A protein surface that mixes exposed hydrocarbon with charged side chains poses a double problem: a binder must cover the greasy parts without stranding the charges away from water. The target here, a bacterial microcompartment (BMC) domain-containing protein from Bacillota, presented such a surface to an antibody Fv. All structures were computed, so every effect on binding is a prediction and not a measurement.

Target sequence: MKGTALGLIETVGLTAAVTALDAACKTADVTLVGYEKVIGAGKAVSVAIQVVGEVAAVQAAVNAGAAAGGRVGKVLAARVIPRPHEEVDQLIKKFEKNLKKEEKKEE

Starting design: VH: QVQLQESGPGLVKPSETLSVTCTVSGGEVDEFLISWGWIRQPPGKGLEWIGSIIGEALTYYNPSLKSRVTISVDTSKNQFSLKLSSVTAADTAVYYCARARVIVRPGRLGLQSTAIKHWGQGTLVTVSS VL: DIQMTQSPSTLSASVGDSVTITCRASQSISSYLAWYQQKPGKAPKLLIYKASTLRSGVPSRFSGSGSGTEFTLTISSLQPDDFATYYCQQNYNYPYTFGQGTKLEIK

Numbering runs sequentially along each chain. Antibody residues are marked heavy or light, and unmarked residues belong to the target.

The first trial was heavy p.Asp30Trp + p.Val104Ile + p.Gly107Lys. Heavy Asp30 had grazed Leu14, heavy Val104 had rested against Leu21, Cys25 and Leu32, and heavy Gly107 had made a backbone hydrogen bond to Asp29. The set was predicted to underperform the starting design. Tryptophan covered Leu14 and isoleucine kept valine's partners, but the bond to Asp29 disappeared, as did one from heavy Tyr60 to Lys26. These polar losses may have outweighed the added packing.

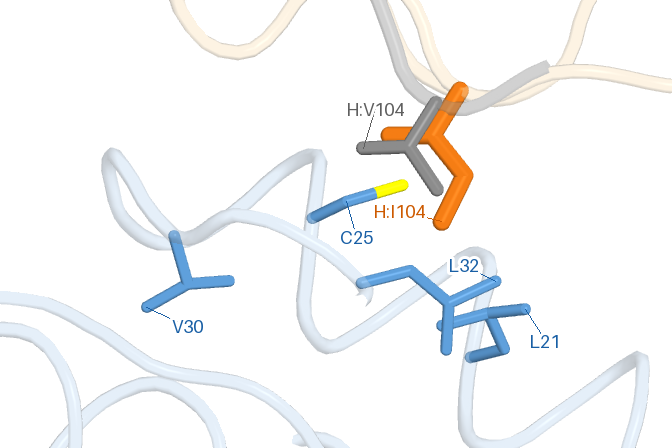
Heavy p.Val104Ile beside Leu21, Cys25 and Leu32, with the old side chain gray, the new one orange and target residues blue. These views use one predicted model apiece and draw its polar contacts as dashes; the discussion ignores those that don't recur across predictions.

Trial 2, heavy p.Pro106Arg, replaced a CDR-H3 proline that had no steady contact. It was expected to leave the complex about as strong as before. Arginine hydrogen-bonded to Thr31, and the heavy Arg108 backbone to Asp29, but exposed bonds may gain little over those made with water. The mutation was not kept.

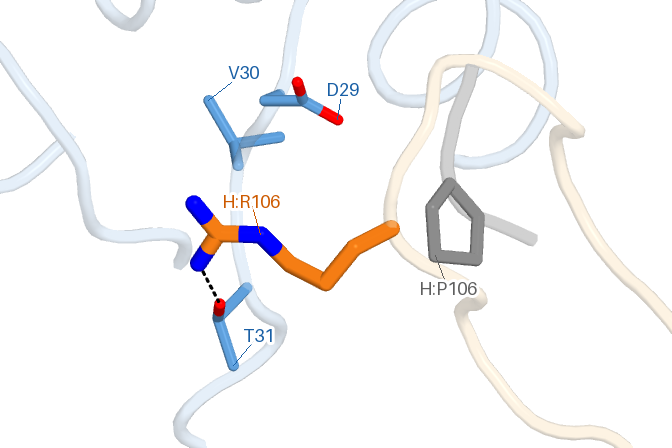
Heavy p.Pro106Arg near Asp29, Val30 and Thr31.

Trial 3 was heavy p.Phe32Tyr + p.Gly107Ala. Heavy Phe32, in CDR-H1, had nestled among Leu14, Ala17, Val18, Tyr35, Val47 and Ile49, while the glycine backbone had bonded to Asp29. The pair hurt predicted binding. Tyrosine lost Ala17 and Ile49, and alanine lost Asp29. A hydroxyl may suit this greasy hollow poorly, or the loop may need glycine's flexibility; the trial could not separate the two.

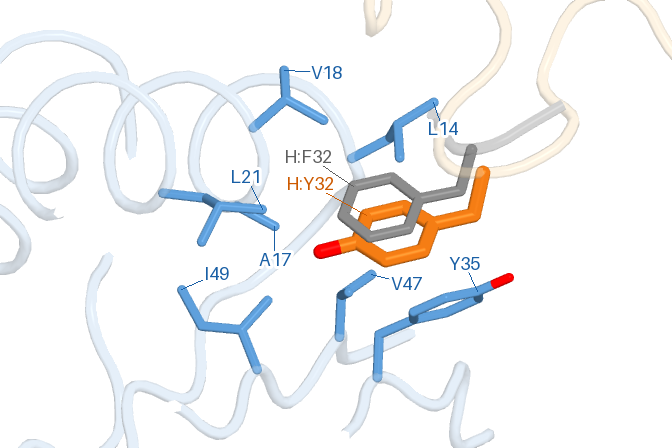
Heavy p.Phe32Tyr among Leu14, Ala17, Val18, Tyr35, Val47 and Ile49.

Trial 4 combined heavy p.Arg99Asn + p.Leu111Phe. Heavy Arg99 had formed a salt bridge with Glu106, and heavy Leu111 had lain against Val18, Leu21 and Asp22, bonding to the last through its backbone. The modelled result was a loss for binding. Asparagine gave up the bridge. Phenylalanine kept the packing but not the backbone bond, and heavy Tyr60 released Asp22 and Lys26. Lost charge pairing and crowding by the ring were both plausible causes.

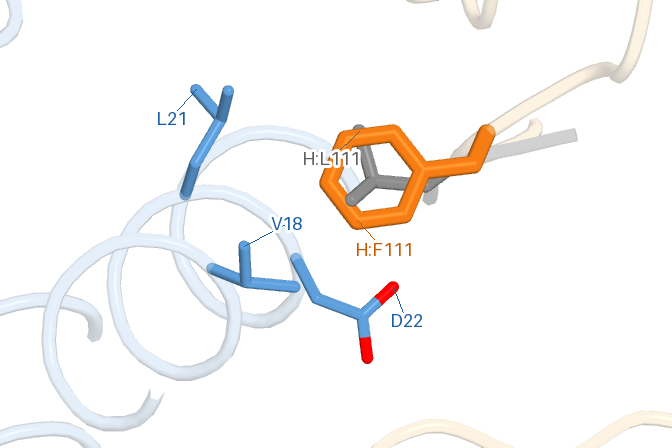
Heavy p.Leu111Phe beside Val18, Leu21 and Asp22.

Trial 5, heavy p.Arg108Leu, changed a residue that had lain along Lys26, Thr27 and Ala28 and hydrogen-bonded to the Thr27 backbone. There was reason to expect neither stronger nor weaker binding. Leucine still touched Lys26 and Ala28, suggesting that arginine's charged tip contributed little. The starting design remained the best design so far.

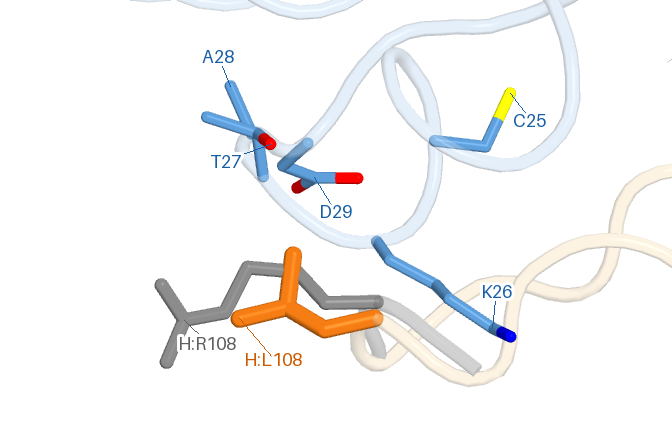
Heavy p.Arg108Leu near Lys26, Thr27 and Ala28.

Trial 6 was heavy p.Glu31Asp + p.Pro106Leu + p.Leu111Gln. The glutamate had sat near the like-charged Glu106, the proline had been free, and the leucine had covered Val18, Leu21 and Asp22. The antibody ended up with far worse predicted binding. No reliable bound arrangement emerged, so contacts could not explain the result, although a polar amide against Val18 and Leu21 was a reasonable suspect.

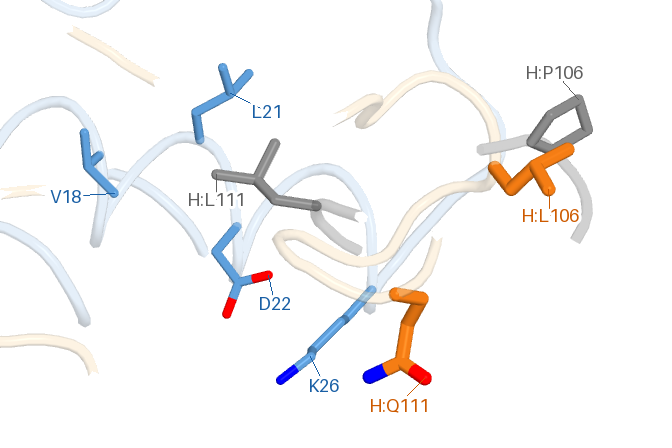
Heavy p.Leu111Gln and p.Pro106Leu laid onto the earlier design's pose, with Val18, Leu21, Asp22 and Lys26.

Trial 7, heavy p.Phe32Ile, returned to the ring in the hollow between Leu14 and Tyr35. The variant was computed to roughly match the best design so far and was set aside. Isoleucine lost Ala17 and Ile49, as tyrosine had, so that loss alone probably did not explain trial 3. New salt bridges, from heavy Asp30 to Lys37 and heavy Arg108 to Asp29, may have compensated here.

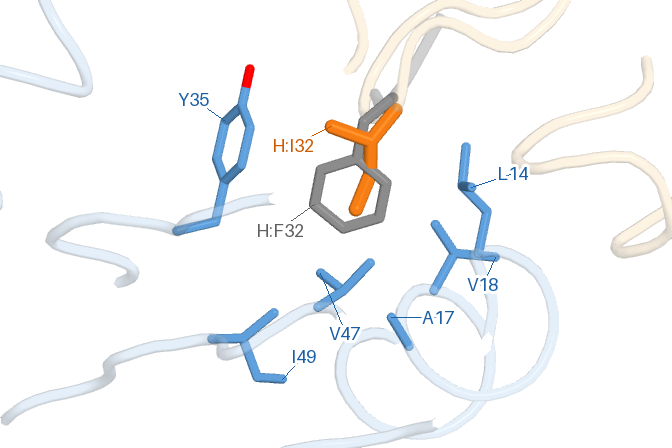
Heavy p.Phe32Ile among Leu14, Val18, Tyr35, Val47 and Ile49.

Trial 8 made heavy p.Ala57Val + p.Tyr60Trp in CDR-H2, where alanine had touched Thr15 and tyrosine had hydrogen-bonded to Asp22 and Lys26. The pair was expected to leave the complex's strength essentially unchanged. Valine stayed on Thr15, tryptophan only brushed Asp22, and light Tyr49 met Glu107. The tyrosine's bonds thus seemed replaceable, and neither mutation was retained.

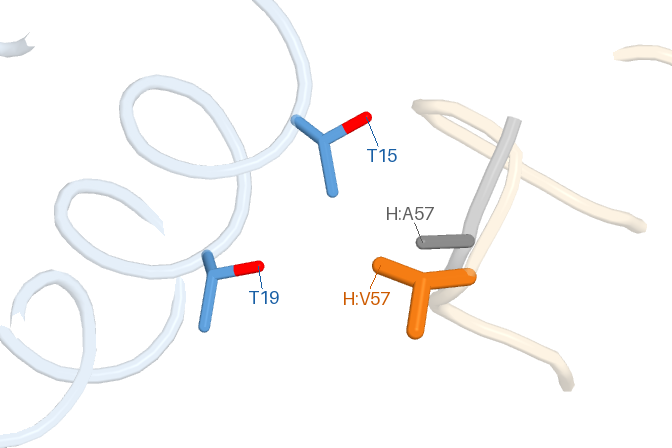
Heavy p.Ala57Val near Thr15 and Thr19.

Trial 9 was heavy p.Gly55Thr + p.Tyr60Arg. The glycine backbone had bonded to Thr15, and the tyrosine to Asp22 and Lys26. Together the mutations helped predicted binding. Threonine packed against Leu14 and Val18, while arginine formed a salt bridge with Asp22 despite the nearby positive Lys26. CDR-H3 also gained contacts with Glu103, Lys105 and Glu107 in the target's tail. Added nonpolar burial and charge pairing could each have contributed, and both mutations were carried forward.

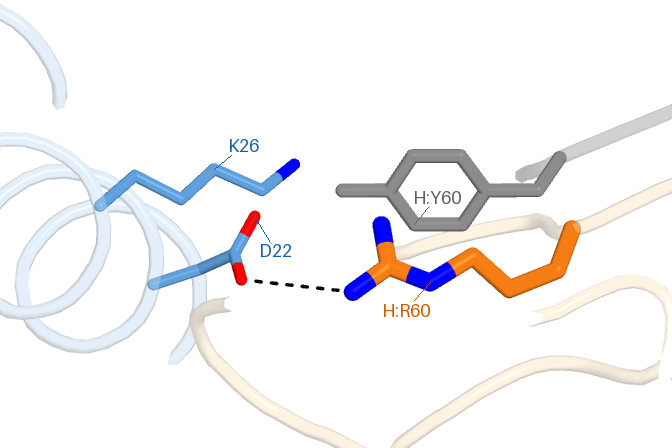
Heavy p.Tyr60Arg beside Asp22 and Lys26.

Trial 10, heavy p.Leu33Ser, altered a leucine that now leaned on Leu21. In the model, this mutation was a loser for binding. Serine only skimmed Tyr35, and the recently gained tail contacts vanished, although heavy Lys117 paired with Glu107. A small polar side chain probably left the hydrophobic surface poorly covered.

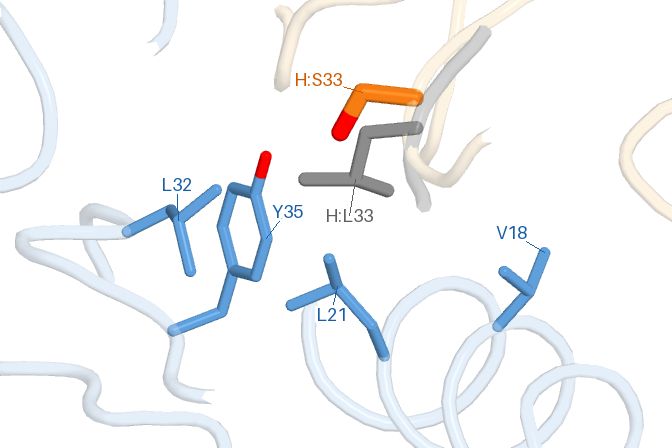
Heavy p.Leu33Ser near Val18, Leu21, Leu32 and Tyr35.

Trial 11 was heavy p.Arg101Tyr + p.Leu109Phe + p.Leu111Val. Heavy Arg101 had lain against Glu102 and Glu106, heavy Leu109 had grazed Cys25 and Lys26, and heavy Leu111 had held Leu21 and Asp22. There was reason to expect weaker binding from this set. Each replacement kept those contacts and tyrosine added Glu103, though heavy Ile103 and heavy Thr114 left the tail. Removing a positive charge from among glutamates may have mattered, but it was not tested alone.

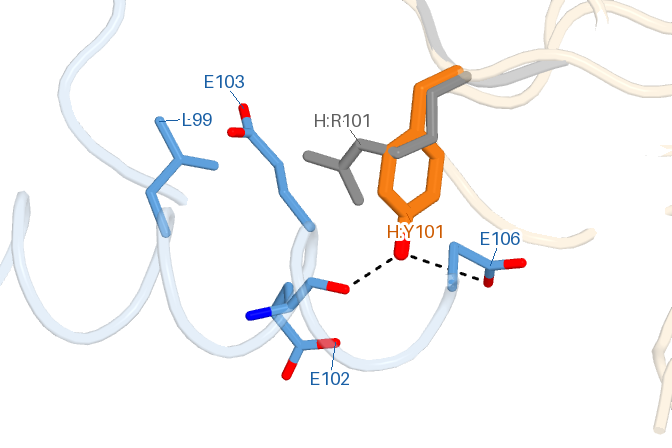
Heavy p.Arg101Tyr near Glu102, Glu103 and Glu106.

Trial 12 paired heavy p.Leu33Phe + p.Gly110Asp. The leucine had rested on Leu21, and the glycine had lightly touched Asp22, Cys25 and Lys26. The variant came out binding far worse in the prediction. With no dependable pose to inspect, the cause was uncertain: the ring may have been too bulky, or the new carboxylate may have repelled Asp22.

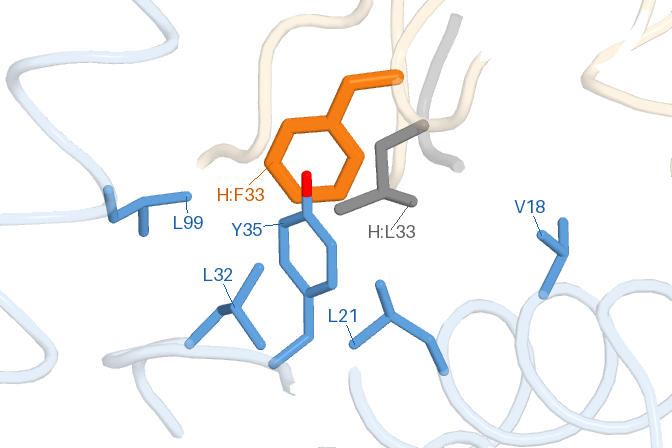
Heavy p.Leu33Phe near Val18, Leu21, Leu32 and Tyr35.

Trial 13 was heavy p.Arg108Thr + p.Leu111Asp. The arginine had contacted Lys26 and Ala28, and the leucine Leu21 and Asp22. The set was predicted to underperform the best design so far by a wide margin. Threonine just reached Cys25, aspartate made no lasting contact, and heavy Arg60 lost its salt bridge. Because heavy Arg108 had tolerated leucine, the likelier culprit was an acid placed beside greasy Leu21 and negative Asp22.

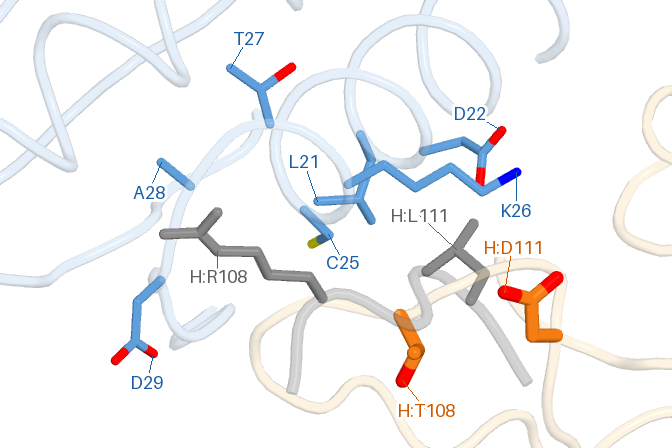
Heavy p.Arg108Thr and p.Leu111Asp with Leu21, Asp22, Cys25, Lys26 and Ala28.

Trial 14, light p.Asn91Asp, changed a CDR-L3 residue with no steady hold on the target. It was expected to strengthen the complex and was carried forward. Aspartate made no steady contact either. Heavy His118 met Glu106 while other tail contacts were lost, so the effect was presumably indirect, and the contacts did not explain it.

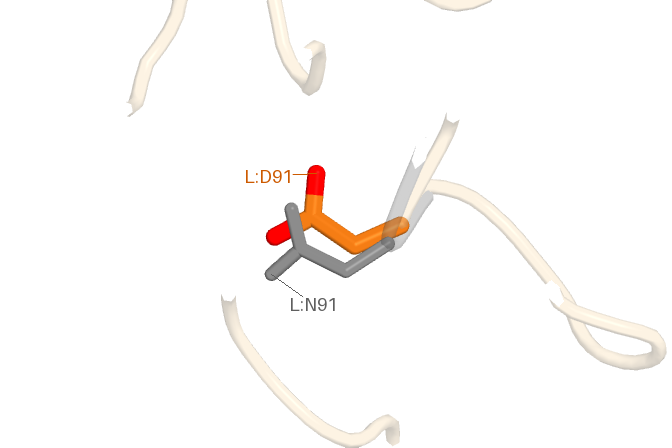
Light p.Asn91Asp, with no target residue close enough to be drawn.

Trial 15 was heavy p.Glu56Val + p.Pro106Arg + p.Leu109Gly. The glutamate had brushed Leu14 and Thr15, the proline had been free, and the leucine had skimmed Cys25 and Lys26. The set helped predicted binding and was kept. Valine hardly touched Thr15, but arginine formed a salt bridge with Asp29 and both packed against and hydrogen-bonded to Thr31. Heavy Gly109 and heavy Gly110 bonded backbone to backbone with Cys25. Since the arginine alone had been neutral in trial 2, the glycine may have let the loop settle closer, though no variant isolated this effect.

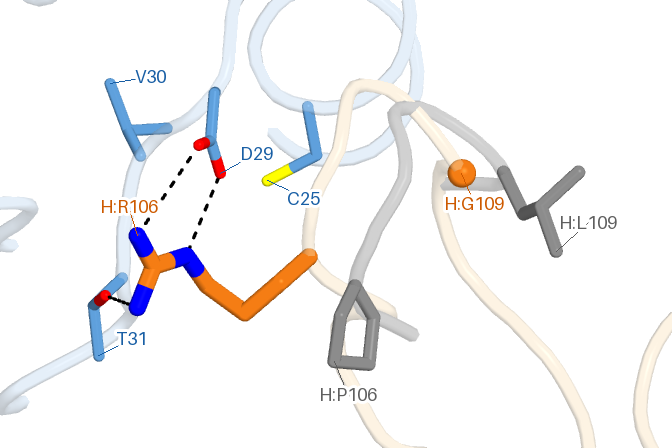
Heavy p.Pro106Arg and p.Leu109Gly with Cys25, Asp29, Val30 and Thr31.

That variant was the best overall, with a confidently modelled interface and far better predicted binding than the start. It carried heavy p.Gly55Thr + p.Glu56Val + p.Tyr60Arg + p.Pro106Arg + p.Leu109Gly and light p.Asn91Asp.

Final design: VH: QVQLQESGPGLVKPSETLSVTCTVSGGEVDEFLISWGWIRQPPGKGLEWIGSIITVALTRYNPSLKSRVTISVDTSKNQFSLKLSSVTAADTAVYYCARARVIVRRGRGGLQSTAIKHWGQGTLVTVSS VL: DIQMTQSPSTLSASVGDSVTITCRASQSISSYLAWYQQKPGKAPKLLIYKASTLRSGVPSRFSGSGSGTEFTLTISSLQPDDFATYYCQQDYNYPYTFGQGTKLEIK

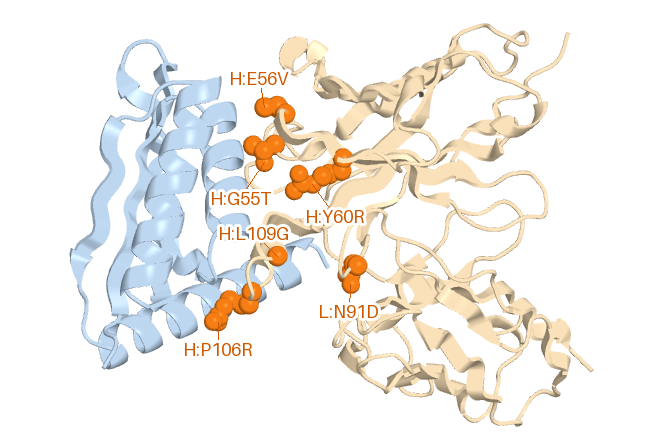
The final complex, with the target pale blue, the antibody pale orange and side chains that differ from the start as orange spheres.

The predictions favored nonpolar cover for the patch around Leu14, Val18, Leu21 and Tyr35: phenylalanine or isoleucine at heavy 32, and leucine at heavy 33 and heavy 111, supported by heavy Thr55 and heavy Val104. Around that core, the favored design set positive charges against acids, with heavy Arg60 at Asp22, heavy Arg106 at Asp29, and heavy Arg99 and heavy Arg101 at the glutamate-rich tail. Glycines at heavy 107, 109 and 110 offered backbone bonds to Asp29 and Cys25. Light Asp91 was favored for unclear reasons, while heavy 108 accepted leucine as well as arginine.

The clearest single change to avoid was serine at heavy 33. On the evidence of combined mutations only, the predictions also disfavored polar side chains at heavy 111, acids near Asp22, replacing heavy Gly107, and removing the arginines that faced the acidic tail.